Client: The target is a putative PIN family toxin from an archaeal toxin-antitoxin system: MRVVVDTNVLISALVGHGKPRRLLTELLERHQIVSSPQMLAEFVEVMSREKFAEVGRSRLASFLSILVRRATIVSVKHTRRVIAQDPEDDMVLSTALKASASCIVSGDEHLLGLKSFRGVKIVTVEEMLETLGPRTAAS

The starting binder is a nanobody: QLQLVESGGGLVQAGGSLRLSCTASGSTRMMGWFRQGPGKEREFVAVISIKRGKEYYVDSVKGRFTISRDNAKNTLYLQMNSLKSEDTAVYYCAAVAKGLDGYFYWGKGTRVTVSS

Predicted complex (target, then binder):
């Protein structure tokens, strides 16, 4: 399936070892991550903030190399205010629509409050892991 | 709309140095370097956060390459030291324009050849 992963989930996957990291690994191995140049630019800028650990920053370069090779990067010519009041949320929604994604994985209450958007499901990390099934059963 | 012009490539012996330049025609949110070696896919080399100036490198160039930016000239640099034959590639400047535009813009590339 084609999945957009929002910036906060990507950050959690890079700095930790919990469910976001396991989900990201599953998506890279067996599914298709979808992104856009503007989402990647935002991700780099957020990871540059002083509060993020040196470990997370050192993993950023390896992750960017993997994303560029493995992800589908769609060009989004222009975003308009659609439903969300935040330009970053509008870019996530626009990327998902342009790429015909099945799901957006997010921890953002504003995005999650939509539940779905034009046939795209908006789910938490845990909900996405449930949808993909047990790791040992998926190969 | 955004145009990127690279320069600084050339032939250099292993252990040598080169400095690549890329001038952008407009404001950017992100600039970086990619490369494509003979028979290989295009790979990430380095990126710099325009807002905060933080630098990120692929592991194979860390400690040898330095990315930097001159804001006044809207120019991105890549200082490449201790060059190896594996660094032989066409080097591409990439940028994301400032604003809501969601495109990567690519330069035409500049060739770096590292001889043994």
């Amino acid at each position: 399936m084609r999945v957009v992963v929002d910036t906060n989930v990507l950050i959690s996957a890079l700095v930790g070892h919990g469910k976001p990291r396991r989900l990201l690994t599953e998506l890279l191995e067996r599914h298709q991550i979808v992104s856009s140049p503007q989402m990647l630019a935002e991700f780099v800028e957020v990871m540059s903030r002083e509060k993020f650990a040196e470990v997370g920053r050192s993993r950023l370069a390896s992750f960017l190399s993997i994303l560029v090779r493995r992800a589908t990067i769609v060009s989004v010519k222009h975003t308009r205010r659609v439903i969300a009041q935040d330009p970053e949320d509008d870019m996530v929604l626009s990327t998902a629509l342009k790429a015909s994604a099945s799901c957006i994985v997010s921890g953002d209450e504003h995005l999650l409050g939509l539940k779905s958007f034009r046939g795209v499901k908006i789910v938490t990390v845990e909900e996405m892991l449930e949808t993909l099934g047990p790791r040992t059963a998926a190969s | 709309q955004l145009q990127l012009v690279e320069s600084g490539g050339g032939l250099v012996q292993a252990g040598g140095s080169l400095r690549l330049s890329c001038t952008a025609s407009g404001s950017t949110r992100m600039m970086g370097w990619f490369r494509q070696g003979p028979g290989k896919e295009r790979e990430f080399v380095a990126v710099i956060s325009i807002k905060r100036g933080k630098e990120y490198y692929v592991d194979s160039v860390k400690g040898r390459f330095t990315i930097s930016r001159d804001n006044a000239k809207n120019t991105l640099y890549l200082q490449m030291n201790s060059l190896k034959s594996e660094d032989t590639a066409v080097y591409y400047c990439a940028a994301v324009a400032k604003g809501l535009d969601g495109y990567f813009y690519w330069g035409k590339g500049t060739r770096v050849t590292v001889s043994s």

How does it sit?

Consultant: All structures and binding outcomes here are computed, not measured. Numbering is sequential along each chain, without an antibody scheme.

The nanobody lies across a mostly helical patch. Binder Met30, Val96 and Phe104 together cover target Pro37, Leu40, Ala41, Val44 and Ile73, while binder Phe34 and Phe44 meet target Ala61, Leu64 and Val68. Binder residues 49 to 51 hydrogen-bond to target Glu45, and the nanobody's CDR3 loop reaches target Gln38 and Ser75 to Lys77.

Client: Binder Tyr56 rests on target Arg57 and Leu60, and Val96 on target Pro37 and Ala41. How does predicted binding shift, if at all, with Tyr56Phe/Val96Phe?

Consultant: It shifts sharply downward, so the starting design remains the current lead. No reliable pose emerges. A ring at 96 may be too bulky, but the lost hydroxyl at 56 could also matter.

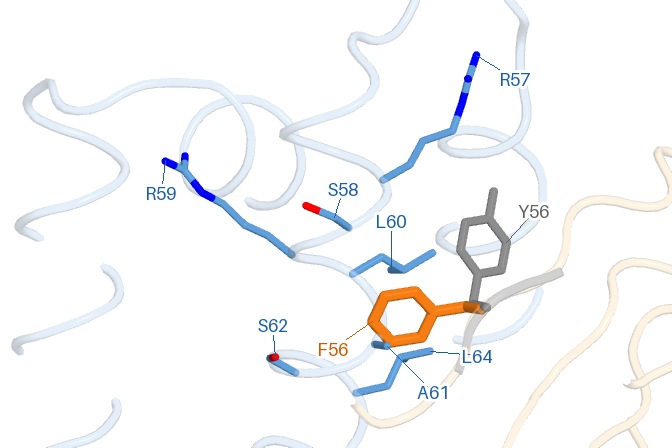
Tyr56Phe overlaid on the earlier pose near target Arg57 and Leu60, with the old side chain gray, the new orange and target residues blue. In every panel, a dashed line is a polar contact in that particular model; some don't hold up in repeat predictions, and the text doesn't count them.

Client: From those same contacts, is Tyr56Leu/Val96Ile a predicted gain, loss or neutral change?

Consultant: A large gain, and this mutant becomes the current lead. Both new residues keep their predecessors' partners. Binder Arg29 gains a salt bridge to target Glu45, which binder Met30 now also touches, and binder Glu41 meets target Arg69, though two CDR3 backbone hydrogen bonds disappear. The aliphatic pair may let the whole face settle better, but neither edit can be credited alone.

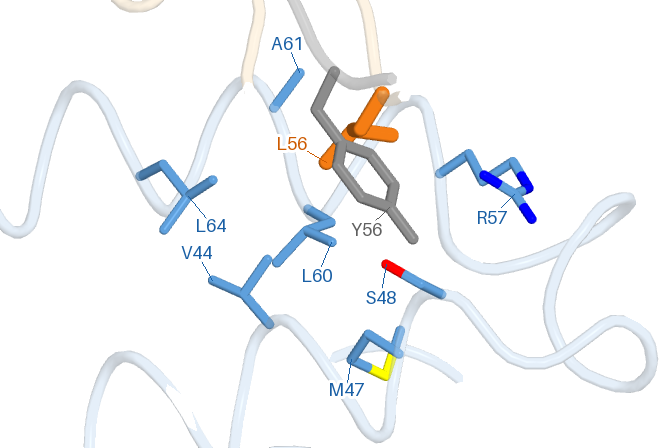
Tyr56Leu near target Ser48, Arg57 and Leu60.

Client: Binder Leu100 grazes target Val76 and Lys77, and Phe104 rests on target Pro37. How does Leu100Asp/Phe104Met affect the computed favourability of binding?

Consultant: It goes down, and neither edit is kept. Asp100 hydrogen-bonds to target Gln38, and Met104 still meets Pro37. Perhaps the new bond cannot repay desolvating a charge or losing the ring.

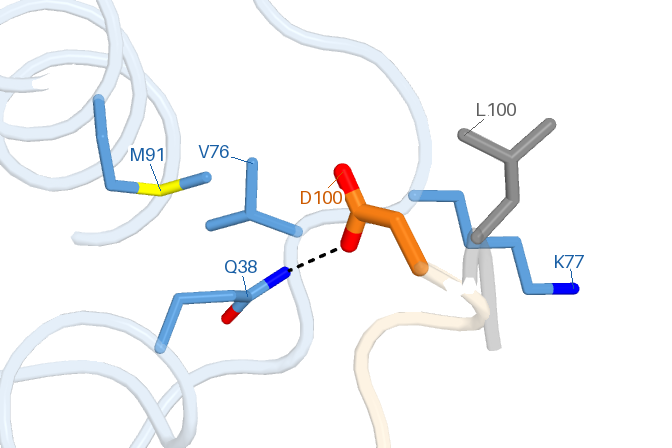
Leu100Asp near target Gln38, Val76 and Lys77.

Client: Binder Ser49 now only brushes target Glu45. Imagine Ser49Thr/Leu100Gln, which also replaces that lightly engaged leucine. How would predicted affinity compare?

Consultant: It would be roughly unchanged, so the current lead stays. Thr49 presses against Glu45, while Gln100 stays peripheral. Binder Met30, Gly102 and Tyr103 each lose a contact, possibly cancelling any benefit.

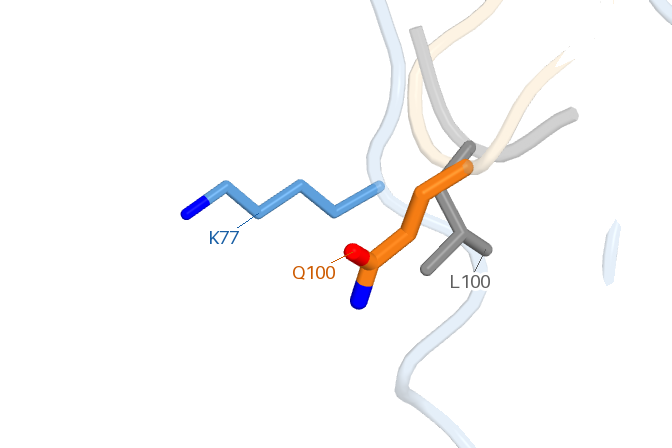
Leu100Gln near target Lys77.

Client: The backbone of binder Gly102 hydrogen-bonds to target Ser75. Does Gly102Pro shift modelled binding?

Consultant: It shifts far downward, and the mutant is dropped. Pro102 meets target Gln38, without the Ser75 bond. Proline restricts the backbone, which may suit the loop poorly with its present neighbours.

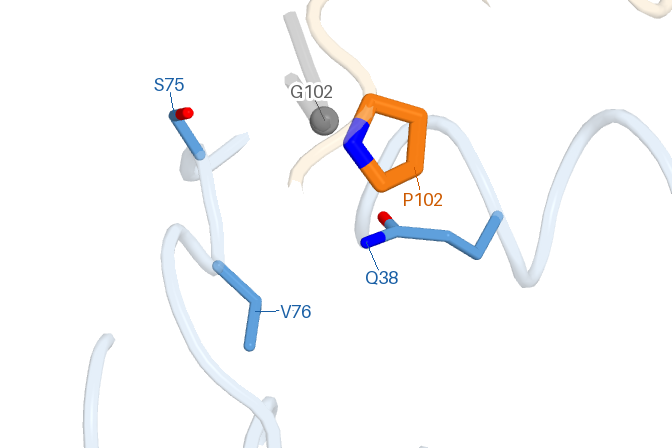
Gly102Pro near target Gln38, Ser75 and Val76.

Client: Binder Arg52 has no steady partner, Gly102 bonds to target Ser75, and Phe104 meets target Pro37. How would you label Arg52Tyr/Gly102Pro/Phe104Leu for predicted binding?

Consultant: Neutral, leaving the current lead in place. Tyr52 lies against target Glu45 and Arg49, Pro102 meets target Gln38, Val76 and Lys77, and Leu104 hardly reaches Pro37. The companion edits apparently offset the proline's cost, perhaps through the tyrosine's packing.

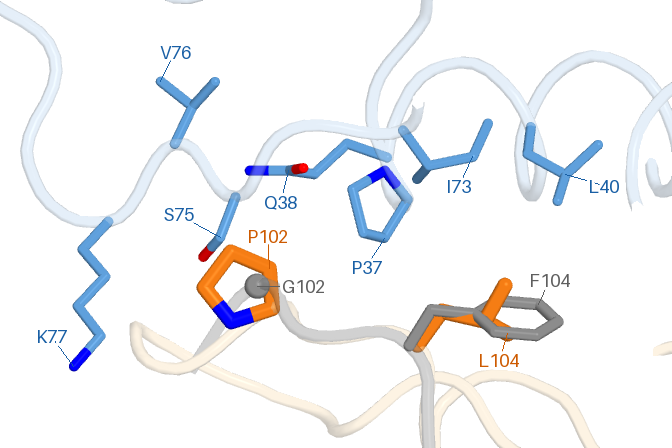
Gly102Pro/Phe104Leu near target Pro37, Gln38 and Val76.

Client: Binder Asp101 has no stable contact, Gly102 has its Ser75 bond, and Tyr103 lies on target Ser75 and Lys77, hydrogen-bonding to the latter. What does Asp101Asn/Gly102Pro/Tyr103Gly do to computed favourability?

Consultant: It goes up, and all three edits enter the current lead. Asn101 stays unengaged and Gly103 scarcely touches the target, but Pro102 now makes the Ser75 backbone bond and rests on Lys77. Binder Ile96 gains target Leu40, Leu56 trades target Leu60 for Ser48, and Phe104 trades target Pro37 for Val68. A flexible glycine may let the loop accommodate proline, though Asn101 could contribute.

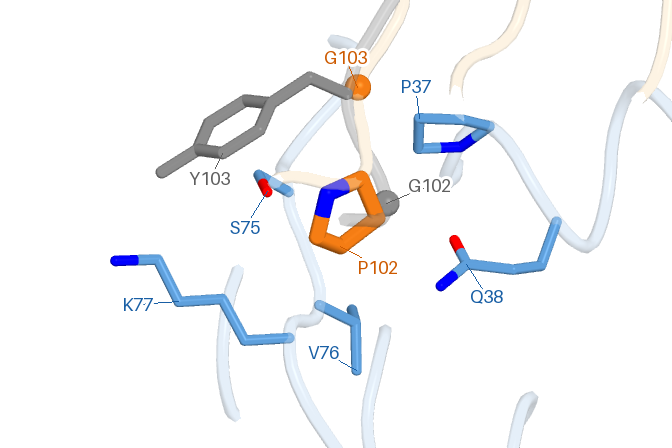
Gly102Pro/Tyr103Gly near target Pro37, Ser75 and Lys77.

Client: Binder Ile96 now covers target Pro37, Leu40 and Ala41, Leu100 skims target Lys77, and Pro102 holds target Ser75 and Lys77. What affinity is expected with Ile96Met/Leu100Trp/Pro102Leu?

Consultant: Much lower than the current lead's, so the edits are discarded. There is no trustworthy pose to explain why. Losing isoleucine's branched shape, adding bulk or releasing proline's constraint could each be responsible.

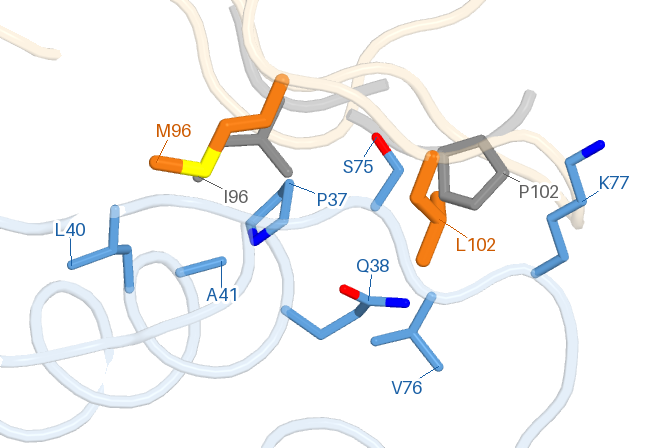
Ile96Met/Pro102Leu near target Pro37, Leu40, Ala41 and Ser75.

Client: Binder Arg29 touches target Ala41 and pairs with Glu45, Met30 covers both plus target Val44, and Leu56 meets target Ser48 and Arg57. Which way, if any, does Arg29Thr/Met30Glu/Leu56Gln move predicted binding?

Consultant: Steeply downward, and nothing is kept. The mutant cannot be placed with confidence. It removes a salt bridge partner and two hydrophobic side chains, and may put a negative charge beside target Glu45, all plausible costs.

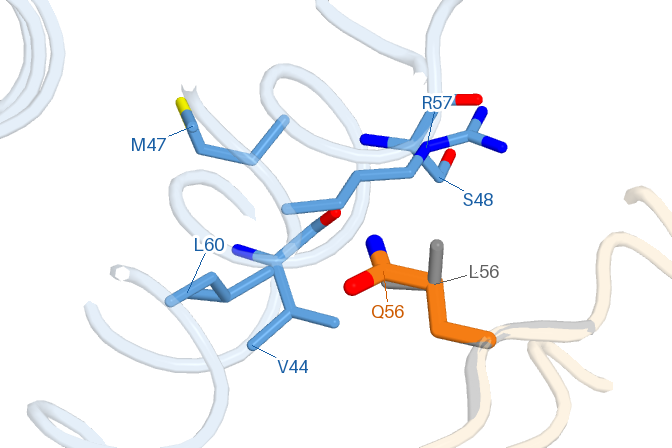
Leu56Gln overlaid on the earlier pose near target Ser48, Arg57 and Leu60.

Client: Binder Leu56 has those same partners, and Gly103 brushes target Pro37 and Ser75. Is Leu56Phe/Gly103Ser a modelled gain, loss or neither?

Consultant: A large loss, so the current lead stands. Phe56 meets target Arg57, Leu60 and Ala61, and Ser103 hydrogen-bonds to Ser75. However, binder Pro102 loses its own Ser75 bond, and binder Ile96 and Phe104 let go of target Leu40 and Val68. The new contacts may come at the expense of the wider fit.

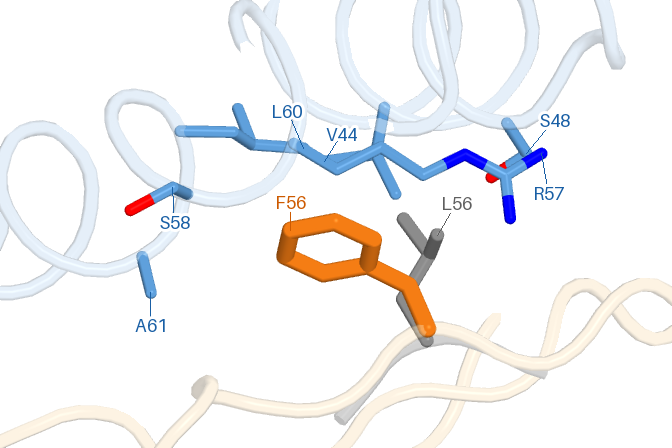
Leu56Phe near target Arg57, Leu60 and Ala61.

Client: Binder Ser49 only just reaches target Glu45. How does Ser49Arg affect the predicted favourability of binding?

Consultant: It goes down, and serine stays. The arginine lies against Glu45 without forming a salt bridge. Binder Lys62 gains one with target Glu54, while binder Leu56 slips from target Ser48 to Leu60. The long side chain may nudge the binder into a poorer position.

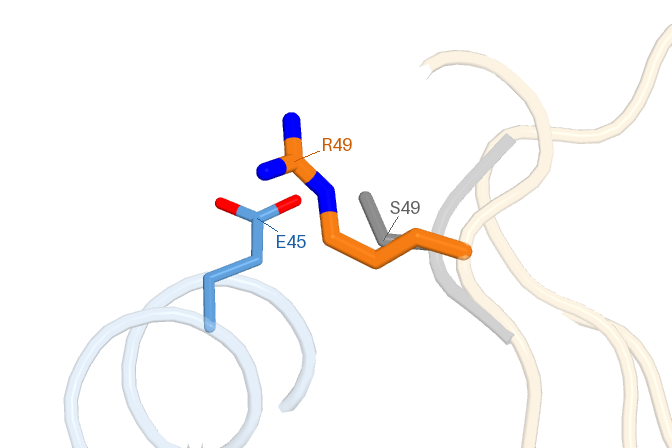
Ser49Arg beside target Glu45.

Client: Picture Ser49Tyr/Ile96Val/Gly103Pro. Binder Ser49 and Gly103 make only their glancing contacts, while Ile96 covers target Pro37, Leu40 and Ala41. How would modelled affinity compare?

Consultant: It would be far lower, and the mutant is set aside. With no dependable pose, the cause is uncertain: crowding at 49, thinner packing at 96 and two consecutive prolines are all candidates.

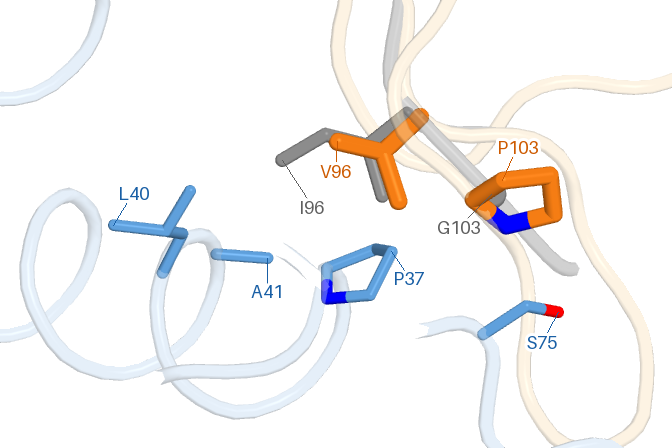
Ile96Val/Gly103Pro overlaid on the earlier pose near target Pro37, Leu40, Ala41 and Ser75.

Client: Binder Gly103 skims target Pro37 and Ser75, and Phe104 leans on target Val68. How does predicted binding respond to Gly103Tyr/Phe104Leu?

Consultant: It falls sharply, so neither edit stays. Tyr103 regains target Ser75 and Lys77, but binder Pro102 loses its Ser75 bond and meets target Gln38, while Leu104 only grazes Pro37. This echoes Gly102Pro alone, suggesting that proline sits less well beside tyrosine.

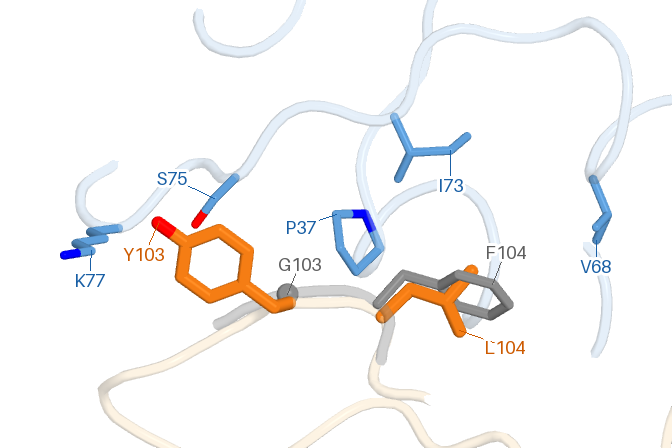
Gly103Tyr/Phe104Leu near target Pro37, Val68, Ser75 and Lys77.

Client: With binder Leu56 on target Ser48 and Arg57, and Gly103 close to target Pro37 and Ser75, what label does the prediction give Leu56Tyr/Gly103Glu?

Consultant: A large loss, leaving the current lead unchanged. No credible pose is available. The result fits a preference for leucine at 56, glycine at 103, or both.

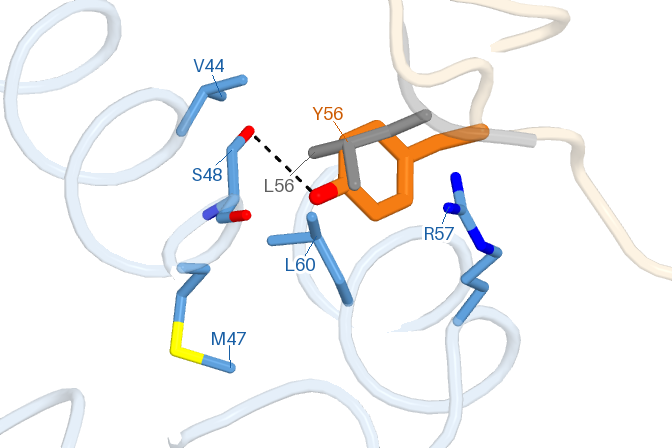
Leu56Tyr near target Ser48, Arg57 and Leu60.

Client: Binder Leu100 lightly touches target Lys77. How is computed favourability affected by Leu100Asp alone?

Consultant: It is essentially unaffected, and leucine is retained. Asp100 likewise only brushes Lys77, with no salt bridge. The position is probably too exposed for this swap to matter.

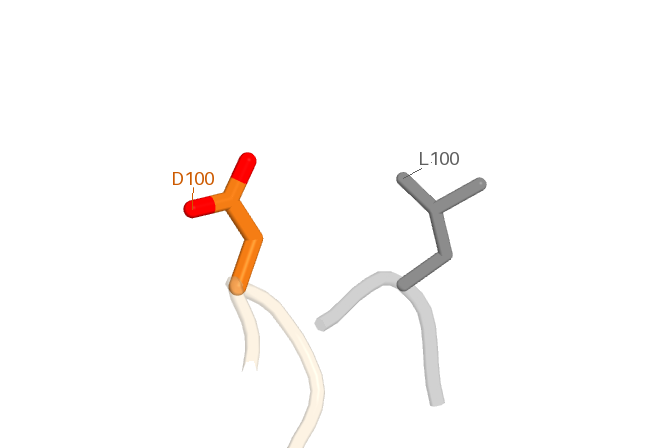
Leu100Asp with the old binder overlaid on the new pose and no target residue close enough to draw.

Client: Suppose the only difference is Ser49Val, at the binder serine that skims target Glu45. How would expected affinity compare?

Consultant: It would be higher, making this mutant the current lead. Val49 nestles against Glu45, binder Arg52 hydrogen-bonds to target Ser48 and touches target Arg49, and binder Phe104 regains target Pro37. Threonine and arginine also reach Glu45, so the advantage probably lies in being both compact and nonpolar.

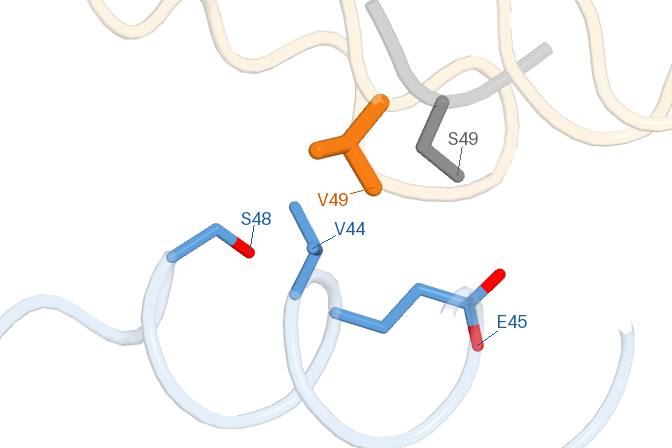
Ser49Val near target Val44, Glu45 and Ser48.

Client: Binder Phe104 now spans target Pro37, Leu40 and Val68. Is Phe104Leu a predicted gain, loss or neutral change?

Consultant: Neutral, and phenylalanine stays. Leu104 keeps only a faint touch on Pro37, so the contacts do not explain the tolerance. It does point to the tyrosine as the likelier cost in Gly103Tyr/Phe104Leu.

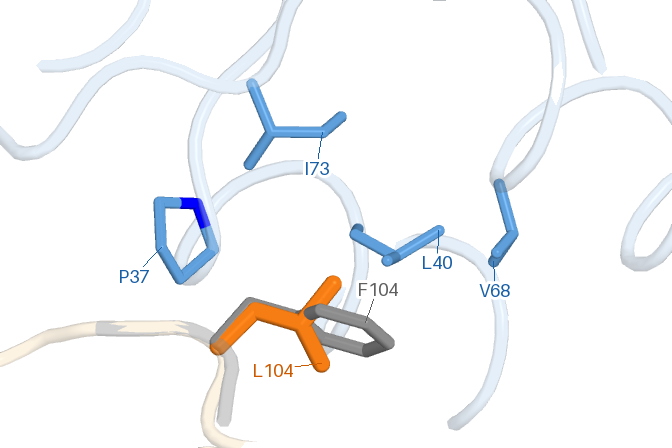
Phe104Leu near target Pro37, Leu40, Val68 and Ile73.

Client: Which design comes out best overall?

Consultant: The one carrying Ser49Val/Tyr56Leu/Val96Ile/Asp101Asn/Gly102Pro/Tyr103Gly, predicted to bind far better than the start, with a confidently modelled interface: QLQLVESGGGLVQAGGSLRLSCTASGSTRMMGWFRQGPGKEREFVAVIVIKRGKELYVDSVKGRFTISRDNAKNTLYLQMNSLKSEDTAVYYCAAIAKGLNPGFYWGKGTRVTVSS

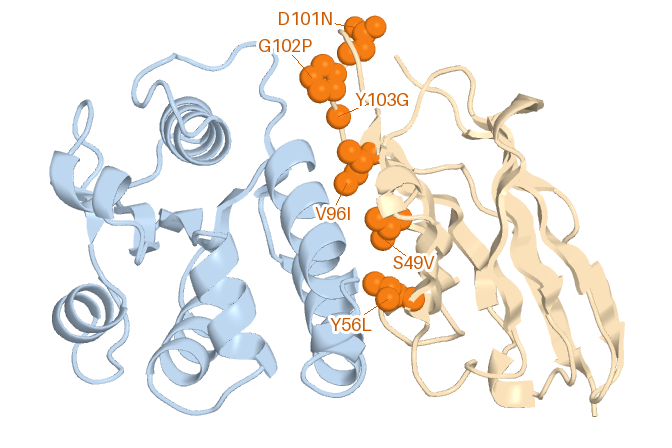
The final complex, with the target pale blue, the binder pale orange and side chains that differ from the start as orange spheres.

Client: What does this target want from a binder?

Consultant: The predictions favor aliphatic side chains against its helices: binder Val49 on target Glu45, Leu56 on target Ser48 and Arg57, and Ile96 on target Pro37 and Ala41. Only the valine's benefit is isolated. Binder Arg29 supplies a positive charge for target Glu45, with Met30 packing alongside. The binder's aromatic Phe34, Phe44 and Trp106, never varied, cover target Ala61, Leu64 and Val68.

In CDR3, they favor Pro102 together with Asn101 and Gly103, keeping the backbone bond to target Ser75. Binder position 100 tolerates aspartate, and 104 tolerates leucine.

They argue against arginine at binder position 49 and against introducing Pro102 alone. On the weaker evidence of combined edits, they also disfavor aromatic rings at 49, 56 and 96, an acid at 30, and replacing the glycine that follows Pro102.